# Editing a minibinder against a Microbacterium cupin domain

Target, a cupin type-2 domain-containing protein from an unclassified Microbacterium: MTTDSSRLIAAGTRDLEEQNPFREGRIAPAKAMDGPGFKLRHLAFDAGVVMREHSAPVPLLLHVASGRVLLRIDDAEHELLPGAVFYIAPKVPHEVEASEPSRLLLTLIG

Starting binder, 70 residues: SEEREKVLRVVEEMAREAERIVEKAGGNPKARKKFKEFMEEYKAVLENPDDEEAYQRALQLYLQIFMAAN

The site ran from a target loop spanning Arg23 to Arg26 along the strand that follows, and took in nearby Arg41, Met51 and Arg52. Binder helix 1 faced the loop, while helix 3 lay across the strands. All structures and binding effects here were predicted by computation, not measured.

Each design was compared with its parent, the best design up to that point. Residues belong to the binder unless marked as the target's.

## 1. K6N, E53L and F66Y

Together, K6N, E53L and F66Y seemed to diminish predicted affinity sharply. Asn6 only grazed target Glu24, where Lys6 had rested, and Leu53 gave up a salt bridge to target Arg52. Tyr66 still lay on target Pro29 and Ala30, but hydrogen-bonded to the backbone of target Lys31 instead of packing against it. No single edit could be blamed, and the starting design remained the parent.

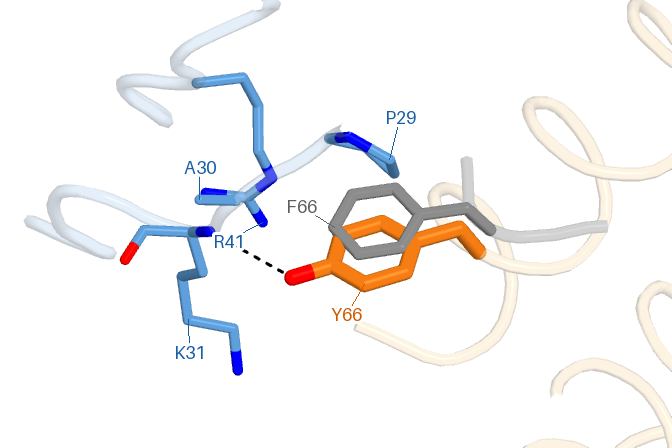
F66Y beside target Pro29, Ala30, Lys31 and Arg41, with the old side chain gray, the new one orange and target residues blue. In every panel, a dashed line is a polar contact in that particular model; a bond that most other predictions lack is treated as absent in the text.

## 2. R4E

The edit R4E was made to helix 1, and the predicted outcome was essentially no change. Neither side chain made lasting contact with the target, which probably explains why reversing the charge was tolerated. The parent was kept.

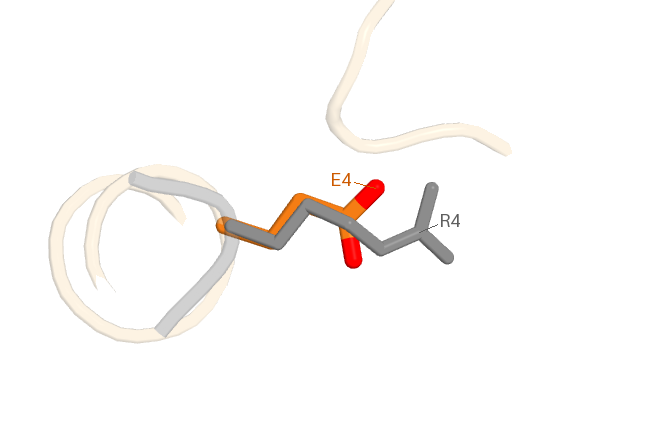
R4E, with no target residue near enough to draw.

## 3. E53I and Y62L

Here E53I and Y62L were examined, and modelled binding was about the same. Ile53 lost the salt bridge to target Arg52, suggesting it was dispensable. Leu62 touched target Arg26 but, unlike the larger tyrosine, missed target Pro29. Some helix 1 salt bridges also lapsed, perhaps offset by new packing from Leu59 and Phe66. Neither edit was retained.

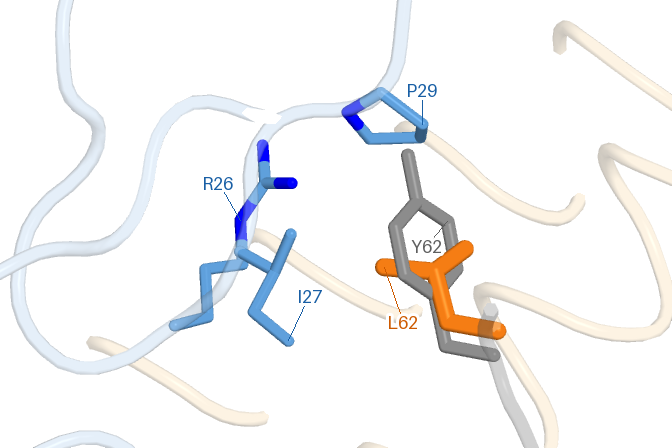
Y62L with target Arg26, Ile27 and Pro29.

## 4. Y55L and N70Y

Predicted affinity for the Y55L, N70Y variant went down. Tyr55 had hydrogen-bonded to the backbone of target Gly25, whereas Leu55 made no stable contact, and Val10 also left that glycine. Tyr70 preserved the packing on target Lys31 and the backbone bond to target Arg41. The visible losses thus centred on the loop, though a cost from the bulkier Tyr70 remained possible. Both edits were dropped.

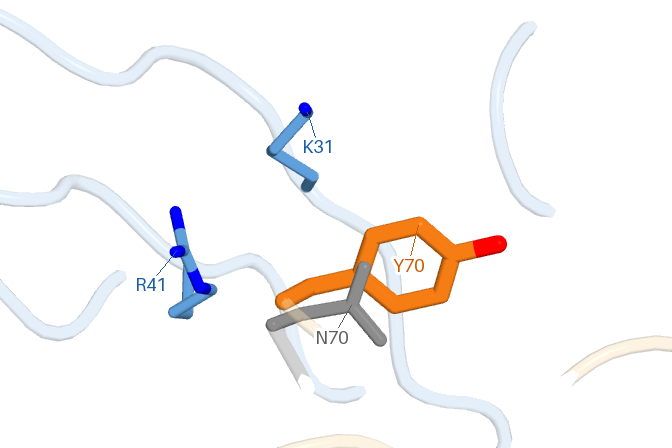
N70Y with target Lys31 and Arg41.

## 5. V10I

Expected affinity after V10I was roughly unchanged. Val10 had nestled against target Glu24, Gly25 and Arg26, and Ile10 only brushed them. The extra carbon apparently bought nothing, so valine stayed.

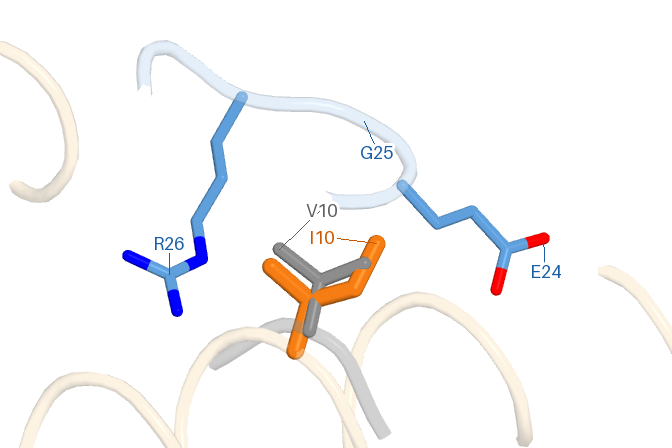
V10I with target Glu24, Gly25 and Arg26.

## 6. E17V, Y62Q and F66D

The combination of E17V, Y62Q and F66D seemed to weaken predicted binding greatly, and was discarded. The variant could not be placed reliably, so its contacts were unknown. It lacked the acid that had paired with target Arg26 and the rings that had covered target Pro29. Polar replacements would plausibly suit that nonpolar proline poorly.

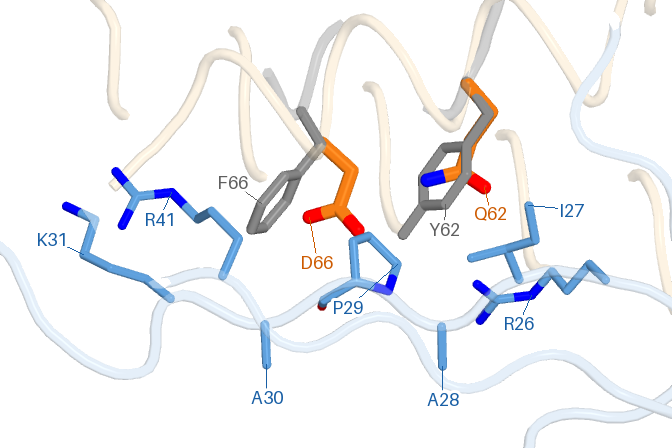
F66D and Y62Q, overlaid on the parent's pose, with target Arg26 through Lys31 and Arg41.

## 7. K6E and V10I

The binder received K6E and V10I, and the predicted outcome was a steep decline. No dependable binding position emerged. Since V10I alone had been neutral, suspicion fell on K6E, at least in this pairing. It replaced a lysine lying against target Glu24 with an acid, probably creating repulsion. The parent stood.

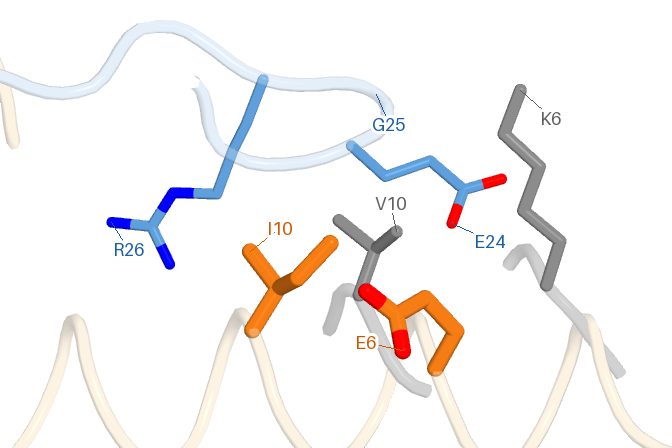
V10I and K6E with target Glu24, Gly25 and Arg26.

## 8. M14Q, Q60Y and L63Y

Next, M14Q, Q60Y and L63Y were examined, and modelled binding was diminished. Gln14 stayed on target Arg26. Tyr60 lay on target Met51 and His54 but lost glutamine's hydrogen bond to the backbone of target Arg52. Tyr63 kept target Met51 while trading target Ile27 and Pro29 for Leu43. The rings may have been too bulky to reproduce the earlier fit, and the edits were dropped.

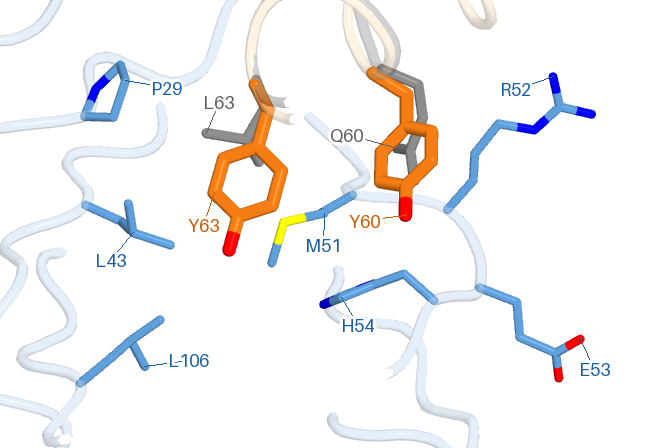
L63Y and Q60Y with target Pro29, Leu43 and Met51 through His54.

## 9. Y55F and Q60T

Predicted affinity for the Y55F, Q60T variant stayed about level. Lacking a hydroxyl, Phe55 lost the hydrogen bond to target Gly25, and the shorter Thr60 scarcely reached target Arg52. Neither original hydrogen bond therefore looked essential. The parent did not change.

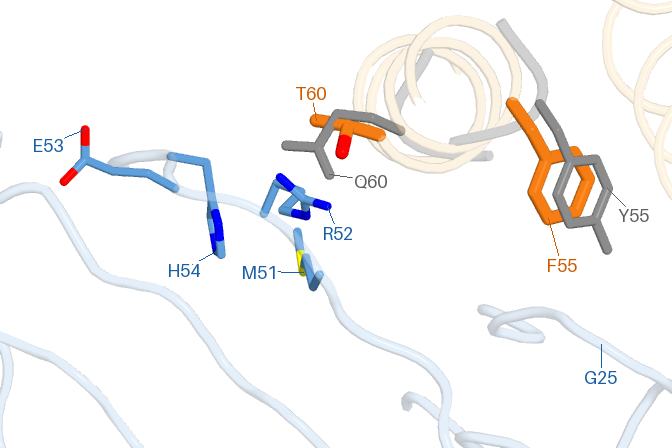
Q60T and Y55F with target Gly25 and Met51 through His54.

## 10. M14I, Y55F and Q56K

Computed affinity after M14I, Y55F and Q56K was improved. Ile14 and Lys56 kept their predecessors' packing on target Arg26 and Arg52 respectively, while Phe55 had no persistent contact. Elsewhere, Tyr62 gained a hydrogen bond to target Arg26, and Met67 reached target Leu108. A subtle reseating of the helices may have helped, but no edit could be credited alone. This design became the parent.

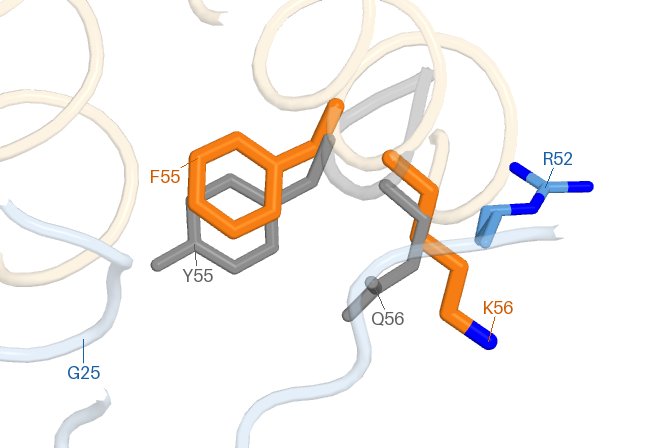
Q56K and Y55F with target Gly25 and Arg52.

## 11. K33R and Q60T

Together, K33R and Q60T seemed to enhance predicted affinity. Position 33, on helix 2, stayed clear of the target. Thr60 retained the bond to the backbone of target Arg52 and added packing on target His54, as its hydroxyl and methyl allow. Lys56 also reached target Val50, and Glu17 paired with target Arg23. Q60T had been part of neutral design 9, so any benefit may have depended on context. Both edits were carried forward.

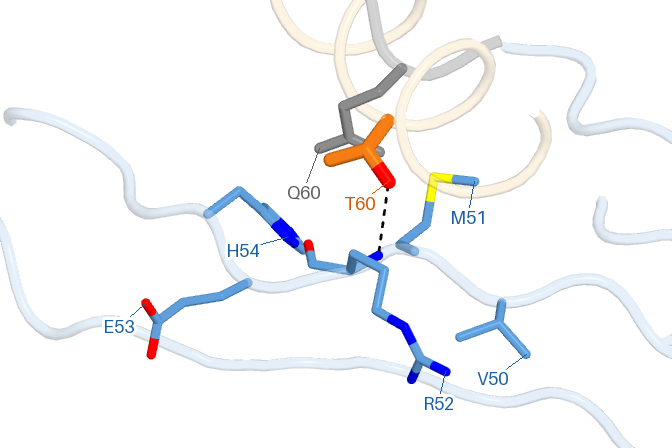
Q60T with target Val50 through His54.

## 12. R9Y and F66A

The edits R9Y and F66A were made, and the predicted outcome was a large decline, with no trustworthy bound arrangement. Tyrosine could not replace the salt bridge from Arg9 to target Glu24, and alanine was presumably too small to cover the target's Pro29 region as Phe66 had. Either loss could have mattered, and both edits were rejected.

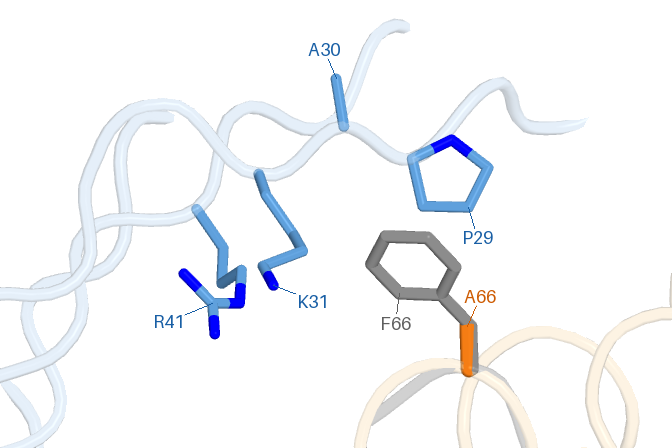
F66A, overlaid on the parent's pose, with target Pro29, Ala30, Lys31 and Arg41.

## 13. R57Y and F66K

Here R57Y and F66K were examined, and modelled binding was greatly diminished. The variant's placement was too uncertain to assign contacts. Arg57 had made no steady contact, so F66K was the likelier cause: it put a positive charge by a nonpolar patch flanked by target Lys31 and Arg41. The parent was kept.

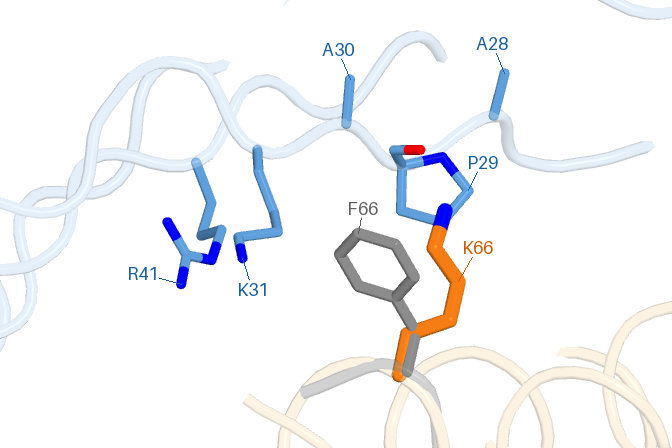
F66K, overlaid on the parent's pose, with target Ala28 through Lys31 and Arg41.

## 14. P29K, K56Q and T60Q

Predicted affinity for the P29K, K56Q, T60Q variant held about steady. The binder's position 29 remained outside the interface. Gln56 removed a positive charge near target Arg52 but lost target Val50. Gln60 kept the backbone bond to target Arg52 without threonine's packing. Reduced repulsion may have balanced the looser fit. None of the edits was kept.

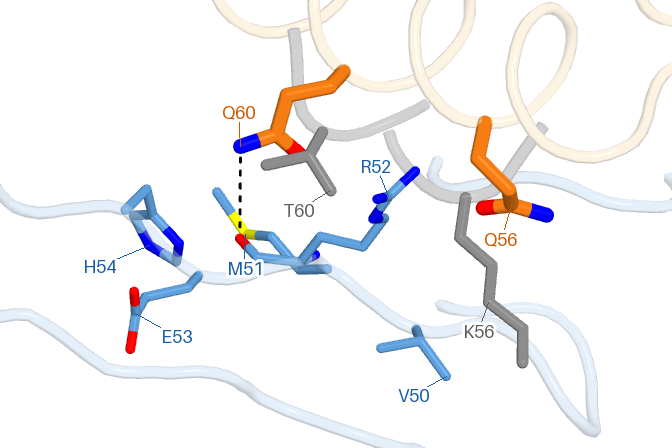
T60Q and K56Q with target Val50 through His54.

## 15. V10S and T60I

Expected affinity after V10S and T60I was much reduced. Ser10 exchanged packing on target Gly25 and Arg26 for a hydrogen bond to the backbone of target Glu24. Ile60 lay on target Met51, Arg52 and His54, but its side chain could not hydrogen-bond. Glu17 also lost target Arg23. Each position may have been given the wrong polarity, though their effects were not separated. The parent stood.

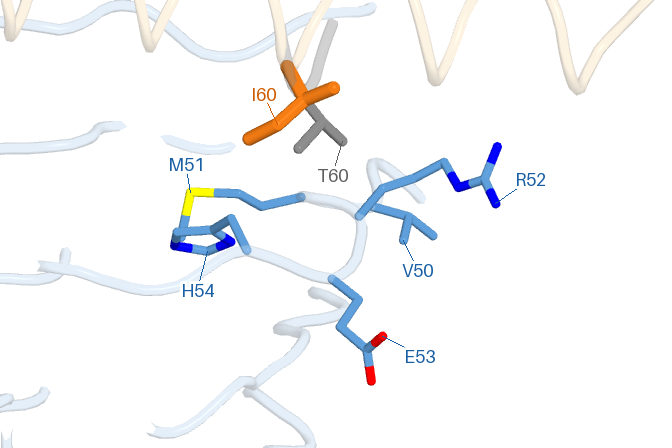
T60I with target Val50 through His54.

## 16. L59Q

L59Q seemed to enhance predicted affinity. Leu59 had rested on target Arg26 and Met51. Gln59 stayed against that arginine and added hydrogen bonds to the backbone of target Gly25 and Ile27, while Thr60 picked up target Met51. This lone edit probably helped because an amide can satisfy exposed backbone groups that leucine can only cover. It was carried forward.

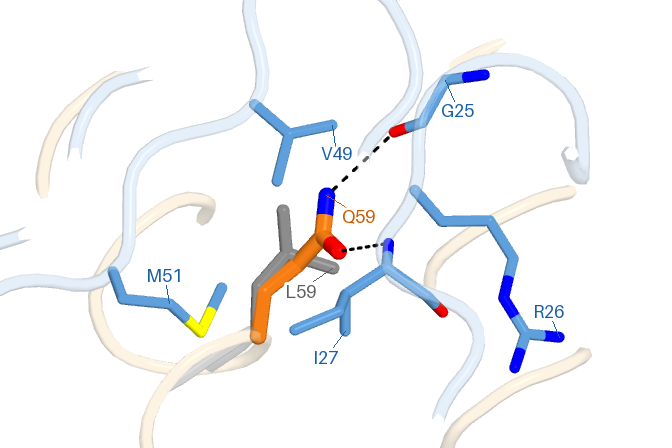
L59Q with target Gly25, Arg26, Ile27, Val49 and Met51.

## 17. E17L, F55Y and R57T

The binder received E17L, F55Y and R57T, and the predicted outcome was a decline. Leu17 forfeited the salt bridges to target Arg23 and Arg26, Tyr55 merely skimmed target Gly25 as Phe55 had, and Thr57 lost the contact Arg57 had by then made with target Arg52. Gln59 also lost its bond to target Ile27. Weaker charge pairing was a plausible cause, though not isolated. The edits were dropped.

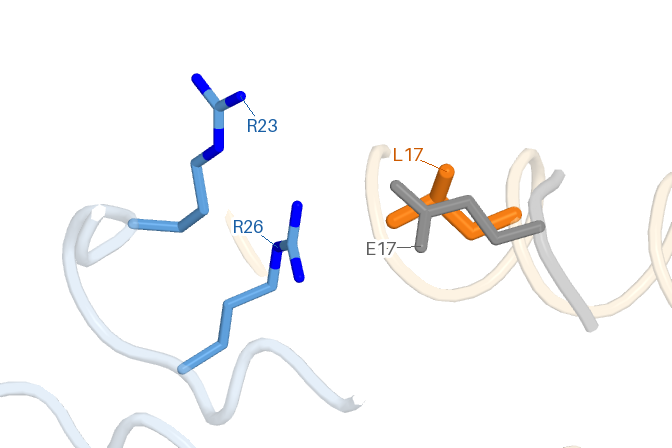
E17L with target Arg23 and Arg26.

## What the target wants from a binder

Design 16 was the best overall, carrying M14I, K33R, Y55F, Q56K, L59Q and Q60T. Its predicted binding was far better than the starting design's, and its interface was modelled with confidence.

Final sequence: SEEREKVLRVVEEIAREAERIVEKAGGNPKARRKFKEFMEEYKAVLENPDDEEAFKRAQTLYLQIFMAAN

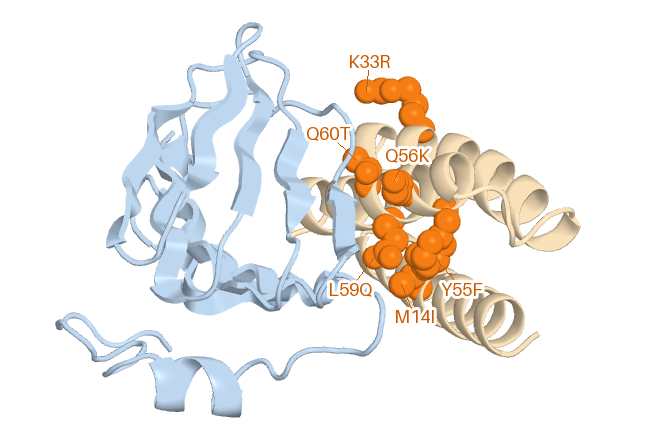
The final complex, with the target pale blue, the binder pale orange and side chains that differ from the start as orange spheres.

On helix 1, the predictions favored matching the loop's charges: Lys6 beside target Glu24, and Glu13 and Glu17 facing target Arg23 and Arg26. Nonpolar residues at 10 and 14 sat against the same loop.

On helix 3, the best-supported choice was Gln59, bonding to the target's backbone. Thr60 combined another backbone bond with close packing, although glutamine was tolerated there. Tyr62, Leu63, Phe66 and Met67 covered the strands around target Ile27, Pro29 and Leu108, and Asn70 made backbone bonds beyond the helix's end.

The predictions argued against replacing Phe66, Lys6 or Glu17, against serine at 10, and against tyrosine at 63 or large hydrophobic residues at 60. All of those warnings came from combined edits, so individual blame remained uncertain.